The target is phosphoglycolate phosphatase from Eubacteriales.

Target sequence: MYKICIFDLDGTLTDTLDSLTFSVNETLKEMGLSPITSEQCRMFVGNGARVLMEKALWESAKAGPERLDEAMEIYGRIFDANCTYHVIPYDGILKLLEGMRARGICLAVLSNKPDRQTVHVVEEIFGKDTFQWIQGQKEGIPRKPDPYAALQIAGRFGAEPEESLYVGDSEVDIATGRAAGMKTIGVSWGFRGRDALAEAGAVHVVDSPEEILNLIT

Starting binder sequence: MEERFRAELRALRALVERLAEHAPPEDAERLRALAEEFRRTRDLAVLKELKNLYDRAFIKLGGKFADEYTDMDLVFFRLKWLRGQEEEAARQ

The predicted pose of the binder on its target:
């Protein structure tokens, strides 16, 4: 019996590629640099904004990330202003969330996106009452793939790792859920895809949100 | 470009050693061997094998050294990027 499901946000619950690509490219434009493609952005997402921006600078500047601190200052401002731009839930997510709640499973979000922005996106897209816990990156709390936050969330709701589901779309999520000892489900519709998730060690990979309900019966 | 590559090789060795000090002996031995082989050959297939082993060892250690895991992701990206630029320059 599963007591809680912890979801990644970007690429798992919400299709945020356009939003992220826009924010990266507006940052690069302000710096006088060439844009990256949405496919490049897709490949760079997963380890937080600083990693994303560093990889973007390697591609755009063609010489490495010497201007990373400058880029991060600009990106932070632009992203704060635009974090819900073109953000929509993936097809089938709302039905999945309803199905899990009908089974008595608590719903949580854990993201490497800054906490304020994570809460804002989740509440804007899904409403204030859908998830019982929403957590982005917080100062003093290790970010993913450290399992600390996932374990603390499960503990808040009285769930052992074996009673907990972890759902995400990237190698960072696979590493997090497995390190936490949780049933870890990779979703192919996000930023990486089935083959990349399998290579990262995912035991369970699904192609639609509905399939997750089948795995927990 | 070579200076940057050598700096990333030093970072790779340091991150590998950090994890290997705590990994099971056979994993530790193989991690060190792959890092040295990559230093000698700069073969991206070796780098890919190293990353796969590194990730598995990280999971075996229960997610300890997560900051190092993230640093290693960047080091792998940088090394692949720098090798790709070297190969592109050689074709010109």
């Amino acid at each position: 019996m599963y007591k809680i499901c912890i979801f990644d946000l970007d690429g798992t619950l919400t299709d945020t590629l356009d939003s992220l690509t826009f924010s990266v490219n507006e940052t690069l434009k302000e710096m006088g640099l060439s844009p990256i493609t949405s496919e490049q952005c897709r490949m760079f997402v997963g380890n937080g904004a600083r990693v994303l921006m560093e990889k973007a600078l390697w591609e755009s500047a063609k010489a490495g990330p010497e201007r990373l601190d400058e880029a991060m200052e600009i990106y932070g401002r632009i992203f704060d202003a635009n974090c819900t731009y073109h953000v929509i839930p993936y097809d089938g997510i709302l039905k999945l969330l309803e199905g899990m709640r009908a089974r008595g499973i608590c719903l949580a979000v854990l993201s490497n996106k800054p906490d304020r922005q994570t809460v804002h996106v989740v509440e804007e897209i899904f409403g204030k009452d859908t998830f019982q816990w929403i957590q982005g990156q917080k100062e003093g709390i290790p970010r993913k793939p450290d399992p600390y936050a996932a374990l603390q969330i499960a503990g808040r709701f009285g769930a052992e790792p074996e009673e907990s589901l972890y759902v995400g779309d990237s190698e960072v999520d696979i590493a997090t859920g497995r390190a936490a000892g949780m049933k870890t489900i990779g979703v192919s519709w996000g930023f990486r895809g089935r083959d990349a998730l399998a290579e990262a060690g995912a035991v369970h990979v699904v192609d639609s949100p509905e399939e997750i309900l089948n795995l927990i019966t | 470009m070579e200076e940057r590559f050598r700096a990333e090789l030093r970072a790779l060795r340091a991150l590998v050693e950090r994890l290997a000090e705590h990994a099971p002996p056979e994993d530790a031995e193989r991690l060190r061997a792959l890092a040295e082989e990559f230093r000698r050959t700069r073969d991206l297939a070796v780098l890919k094998e190293l990353k796969n082993l590194y990730d598995r060892a990280f999971i075996k250690l229960g997610g300890k050294f997560a900051d190092e895991y993230t640093d290693m992701d960047l080091v792998f990206f940088r090394l692949k990027w720098l090798r790709g630029q070297e190969e592109e320059a050689a074709r010109q």

All structures and outcomes here are computed predictions, and none comes from an experiment.

## Positions 77 and 78

What happens when the binder has glutamine in place of Phe77 and lysine in place of Arg78? It is predicted to bind far worse, so the starting sequence remains the working design. Phe77 rests against the target's Phe44, Lys55 and Trp58, while Arg78 touches that tryptophan and forms a salt bridge with target Glu54. The mutant cannot be placed reliably on the target. Glutamine probably suits this aromatic patch poorly, though either substitution could be responsible.

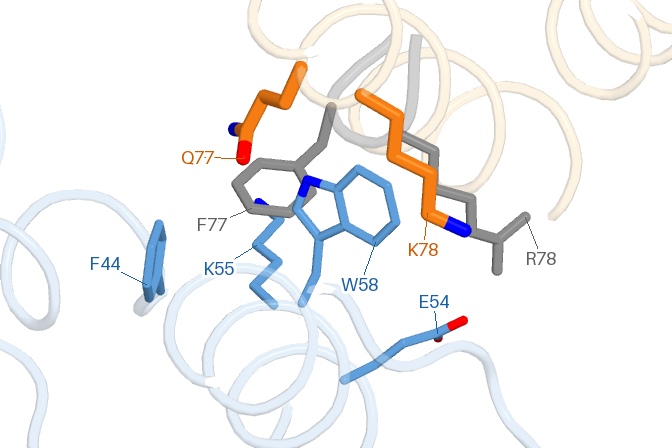
Glutamine in place of Phe77 and lysine in place of Arg78, with old side chains gray, new ones orange, and target Phe44, Glu54, Lys55 and Trp58 blue. These views use one predicted model apiece and draw its polar contacts as dashes; the text counts only contacts that most of the models share.

## Positions 74 and 77

What about asparagine in place of Leu74 and tryptophan in place of Phe77? Predicted binding is far worse, with no dependable binding arrangement. Leu74 lies against the target's Val51, Glu54 and Lys55. Asparagine may be too polar there, or tryptophan too bulky for the space phenylalanine fills.

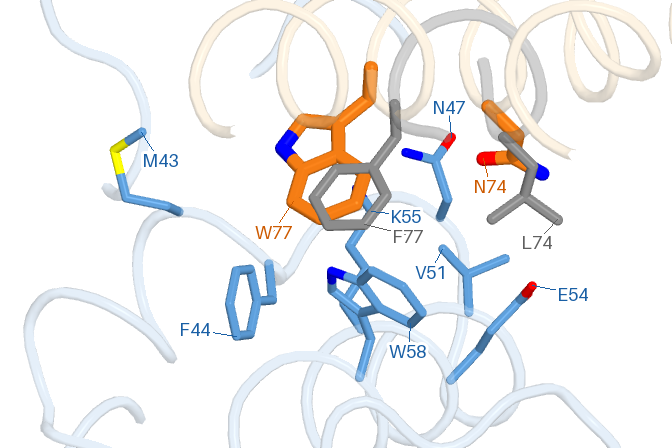
Asparagine in place of Leu74 and tryptophan in place of Phe77, with target Phe44, Val51 and Trp58.

## Positions 74 and 77 again

How does the binder fare with serine in place of Leu74 and asparagine in place of Phe77? This mutant is also expected to bind far worse, and its placement is uncertain. Two small polar side chains probably cannot cover the target surface that leucine and phenylalanine bury together.

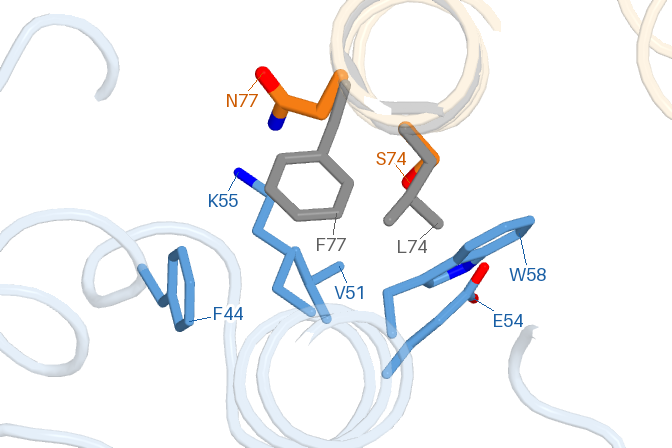
Serine in place of Leu74 and asparagine in place of Phe77, overlaid on the earlier design's pose, with target Phe44, Val51 and Trp58.

## Position 48

Does arginine in place of Lys48 make a difference? Predicted binding is about the same, and lysine stays. Both form a salt bridge with target Glu199, so either positive side chain seems to serve. Elsewhere, binder Thr70 loses its hydrogen bond to target Arg143.

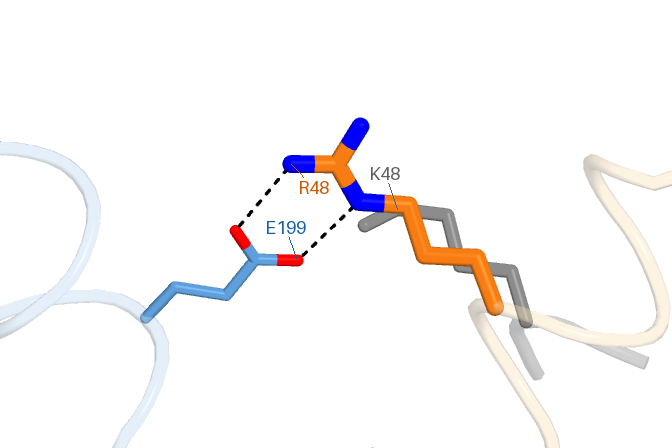
Arginine in place of Lys48, with target Glu199.

## Positions 59 and 74

What follows from alanine in place of Ile59 and serine in place of Leu74? The mutant is predicted to bind worse. Where Ile59 presses against target Arg178, alanine only grazes it and neighbouring Ala179. Serine gives up leucine's packing and just brushes target Glu54. Lost nonpolar contact is a likely cause, although polar links to target Glu66 and Arg143 also disappear.

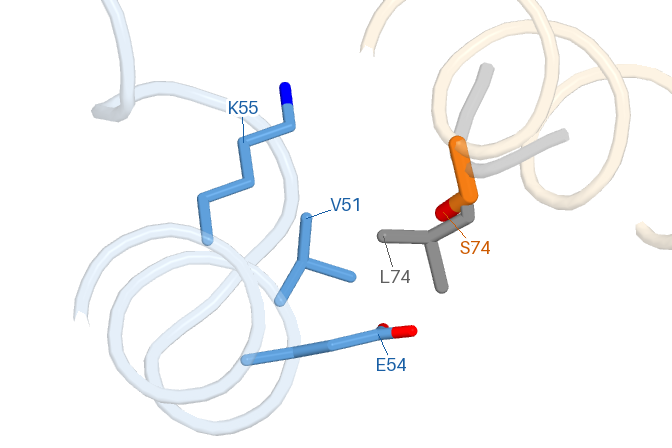
Serine in place of Leu74, with target Val51, Glu54 and Lys55.

## Positions 4 and 70

What would you expect of leucine in place of Arg4 and aspartate in place of Thr70? Computed binding is worse, and no trustworthy complex emerges. Arg4 forms a salt bridge with target Glu66 and a hydrogen bond to the backbone of target Ala63, both impossible for leucine's side chain. Aspartate might seem a natural partner for target Arg143, which Thr70 contacts, but without a reliable structure its effect is unclear.

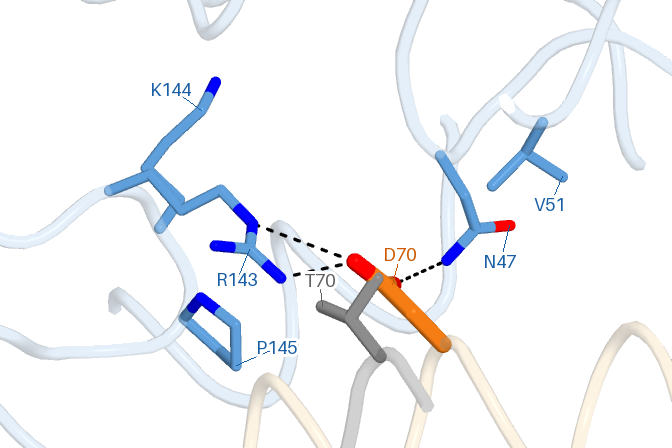
Aspartate in place of Thr70, with target Asn47, Arg143 and Pro145.

## Positions 52 and 69

And glutamate in place of Asn52, with isoleucine in place of Tyr69? Predicted binding hardly changes, so neither is kept. Asn52 has no consistent partner, whereas glutamate sits near the like charge of target Glu199. Isoleucine preserves tyrosine's contact with target Pro145. A repulsion between binder Asp73 and target Glu171 disappears, perhaps offsetting the new one.

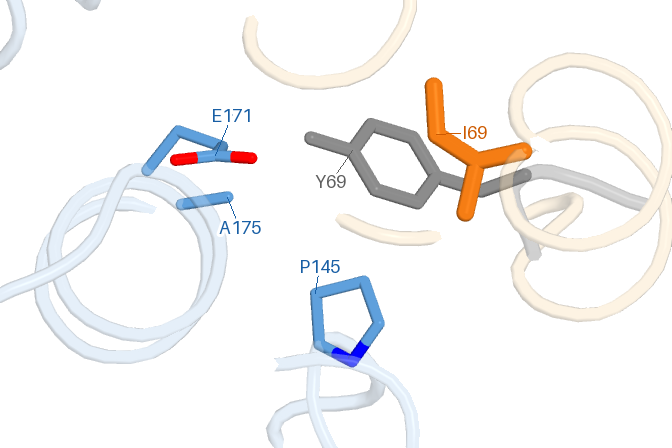
Isoleucine in place of Tyr69, with target Pro145, Glu171 and Ala175.

## Positions 4 and 66

Where do lysine in place of Arg4 and isoleucine in place of Ala66 lead? The mutant is expected to bind about equally well, and the working design stands. Lysine drops arginine's polar links and merely skims target Lys62. Isoleucine meets target Pro145 and Asp146 just as alanine does, so its extra bulk finds no new partner.

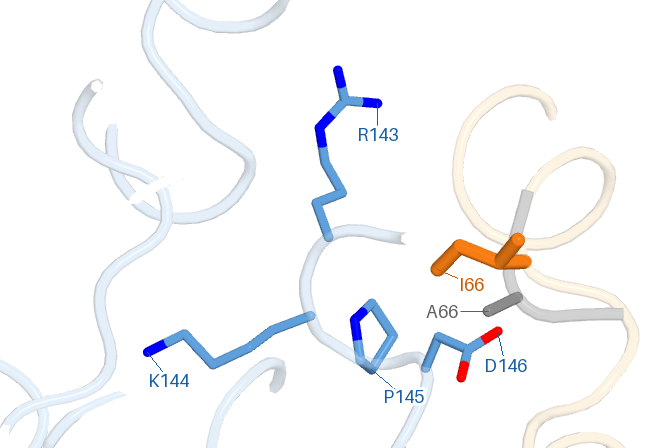
Isoleucine in place of Ala66, with target Pro145 and Asp146.

## Position 78

What does tryptophan in place of Arg78 do? It makes predicted binding far worse, leaving no credible docked structure. Arginine can both lie against target Trp58 and pair with the charge of target Glu54. Tryptophan cannot form that salt bridge, and its rigid rings may also fit poorly.

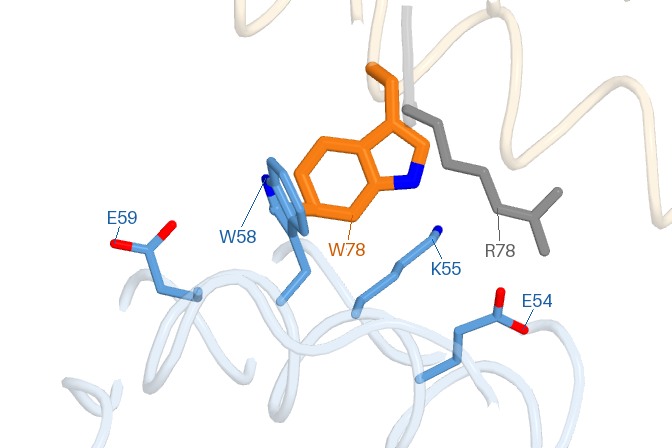
Tryptophan in place of Arg78, with target Glu54 and Trp58.

## Position 70

Does serine in place of Thr70 matter? Modelled binding is essentially unchanged, and serine is not adopted. It retains the hydrogen bond to target Arg143 but loses threonine's packing there. That loss seems tolerable, although contacts elsewhere shift too.

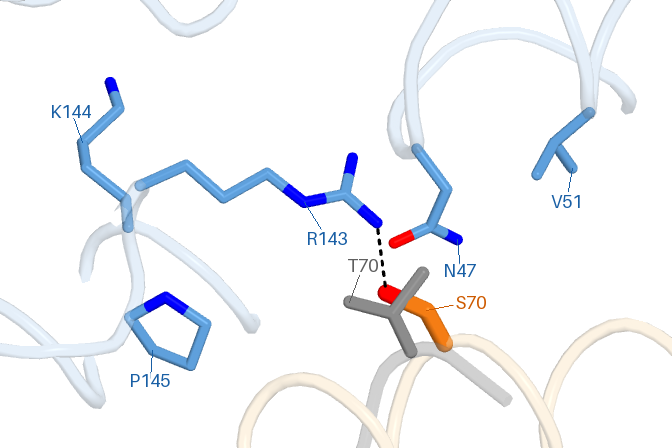
Serine in place of Thr70, with target Asn47, Arg143 and Pro145.

## Positions 69 and 70

What comes of phenylalanine in place of Tyr69 and valine in place of Thr70? This mutant is predicted to bind better and becomes the working design. Phe69 keeps the contact with target Pro145 and adds the target's Val172 and Ala175. Val70 gives up the hydrogen bond to target Arg143 but nestles against it and target Asn47. Each substitution removes a hydroxyl, suggesting that this patch prefers nonpolar surfaces, though this mutant cannot divide the credit.

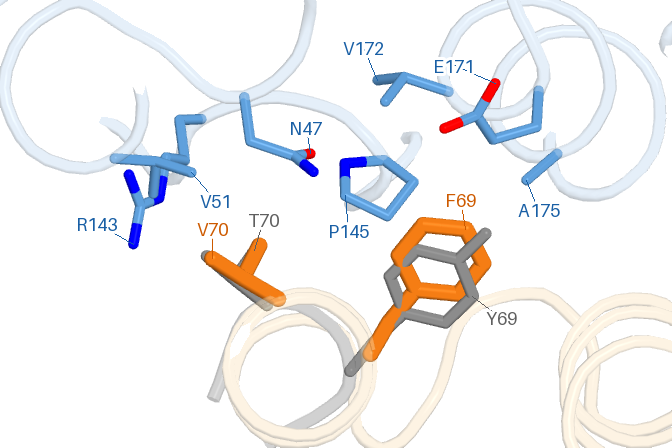
Phenylalanine in place of Tyr69 and valine in place of Thr70, with target Asn47, Arg143, Pro145, Val172 and Ala175.

## Positions 77 and 81

How about glutamate in place of Phe77 and aspartate in place of Trp81? Binding is predicted to be far worse, and the binder's position is unresolved. Both original rings lean on target Trp58, and Trp81 also touches target Lys62 and hydrogen-bonds to target Glu59. The acids remove that aromatic surface and may repel the glutamate.

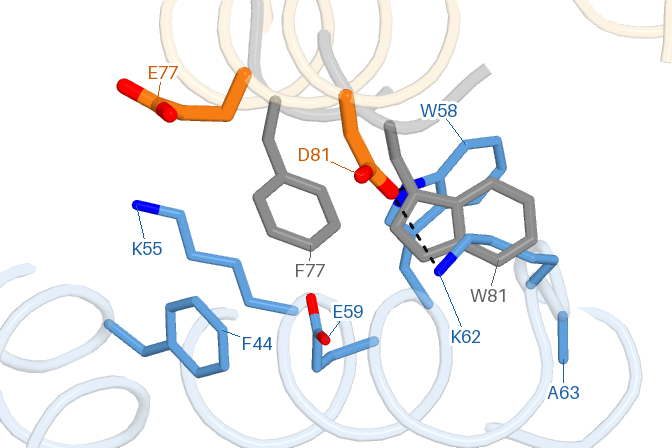
Glutamate in place of Phe77 and aspartate in place of Trp81, with target Phe44, Trp58 and Glu59.

## Position 58

What is the effect of tyrosine in place of Phe58? The mutant is predicted to bind far better, and tyrosine joins the working design. The ring still sits against target Pro145 and Ala175, and now a hydrogen bond reaches the proline's backbone. The gain probably comes from a hydroxyl finding a partner without disturbing the packing. Elsewhere, binder Arg56 gains contact with target Gly201 and binder Phe69 with target Glu171, while binder Arg4 loses its salt bridge.

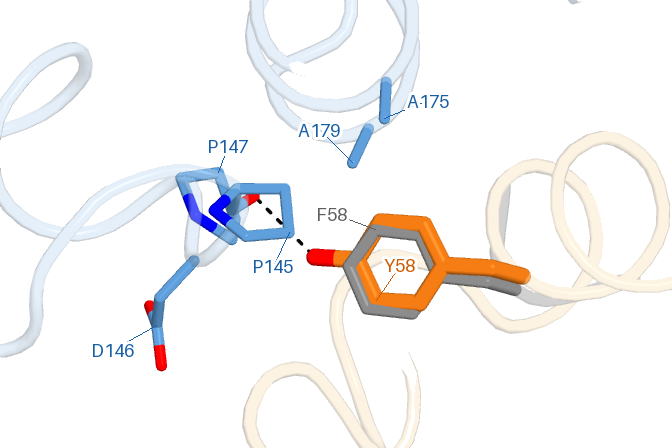
Tyrosine in place of Phe58, with target Pro145 and Ala175.

## Position 69

What, then, of tyrosine in place of Phe69? Predicted binding is far worse, so phenylalanine stays. Tyrosine still touches target Pro145 and Ala175 and hydrogen-bonds to the backbone of target Glu171, but it loses contact with target Val172. Burying the hydroxyl here may cost more in hydration and fit than the new bond repays.

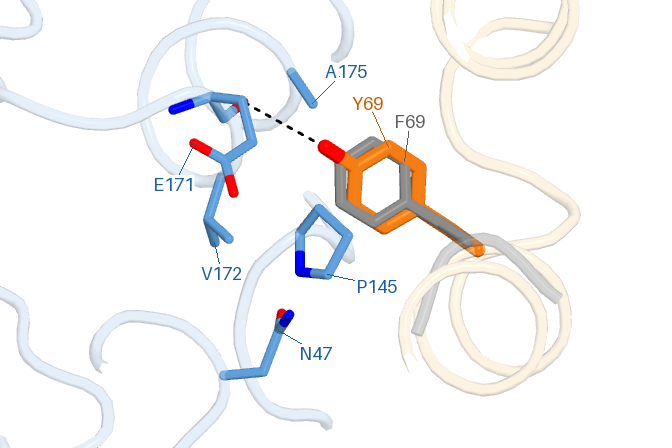
Tyrosine in place of Phe69, with target Pro145, Glu171, Val172 and Ala175.

## Positions 4 and 55

How do methionine in place of Arg4 and isoleucine in place of Asp55 perform? The mutant is expected to bind better, and both enter the working design. Arg4 by now only grazes the target's Lys62, Ala63 and Gly64, whereas methionine settles against target Trp58, which binder Leu82 no longer touches. Asp55 just reaches the like-charged target Glu171, while isoleucine fits against it and target Ala200. Added packing and reduced repulsion could both contribute, but neither substitution is tested alone.

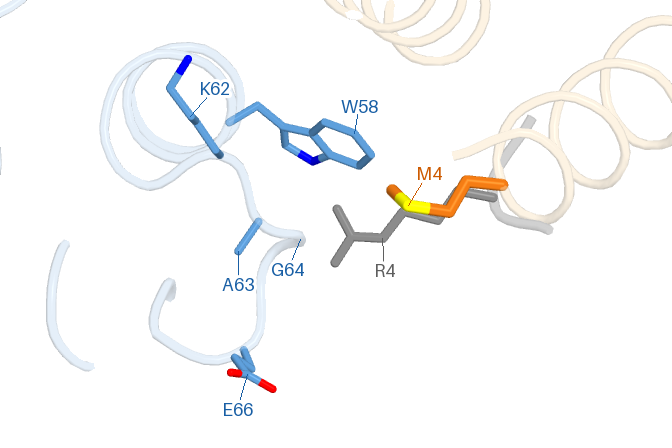
Methionine in place of Arg4, with target Trp58, Lys62, Ala63 and Gly64.

## Position 52

What changes with histidine in place of Asn52? The computed binding is worse, and asparagine is retained. In the working design Asn52 now rests against target Glu199, and histidine does the same, so the contacts do not explain the difference.

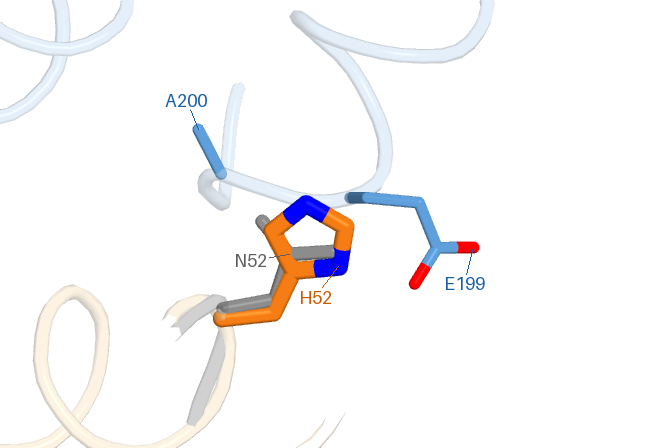
Histidine in place of Asn52, with target Glu199 and Ala200.

## Position 56

How does lysine in place of Arg56 compare? It is predicted to bind about as well, and arginine stays. Arg56 hydrogen-bonds to the backbone of target Glu199 and lies along neighbouring Ala200 and Gly201. Lysine keeps only the glycine contact, suggesting that the others add little.

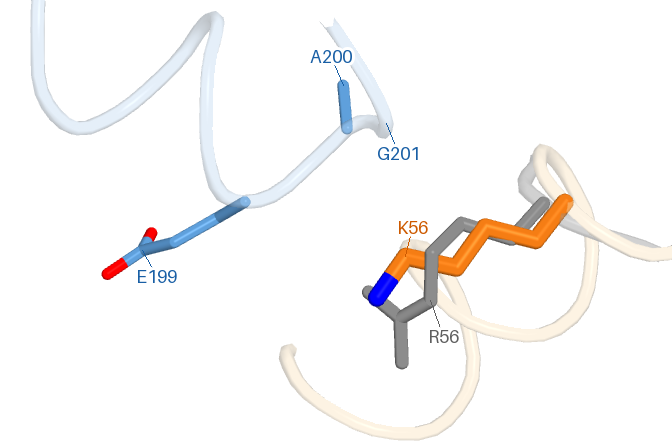
Lysine in place of Arg56, with target Glu199, Ala200 and Gly201.

## What the target wants

The best design carries Met4, Ile55, Tyr58, Phe69 and Val70. It is predicted to bind far better than the start, with a confidently modelled interface.

Its sequence: MEEMFRAELRALRALVERLAEHAPPEDAERLRALAEEFRRTRDLAVLKELKNLYIRAYIKLGGKFADEFVDMDLVFFRLKWLRGQEEEAARQ

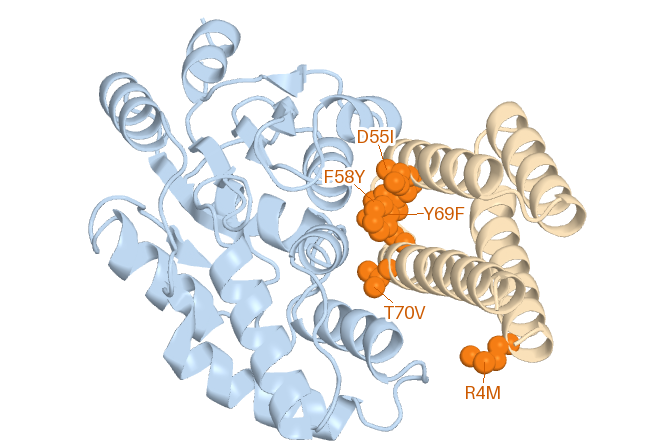
The final complex, with the target pale blue, the binder pale orange and side chains that differ from the start as orange spheres.

The predictions favor a binder that covers two patches. On the first, around target Phe44, Val51 and Trp58, they favor hydrophobic Leu74 and aromatic Phe77 and Trp81 from the binder's fourth helix, with Arg78 paired to target Glu54. Polar replacements at 74, 77 and 81 are best avoided, though all come from paired substitutions, and tryptophan at 78 is harmful by itself.

On the second, around target Pro145, Val172 and Ala175, they favor tyrosine at binder position 58 but phenylalanine at 69, so a hydroxyl has to be judged site by site. Nonpolar side chains at binder positions 4, 55 and 70 are favored as members of pairs. Exchanging lysine and arginine at 48 or 56 changes little, while at 52 the predictions prefer asparagine to histidine.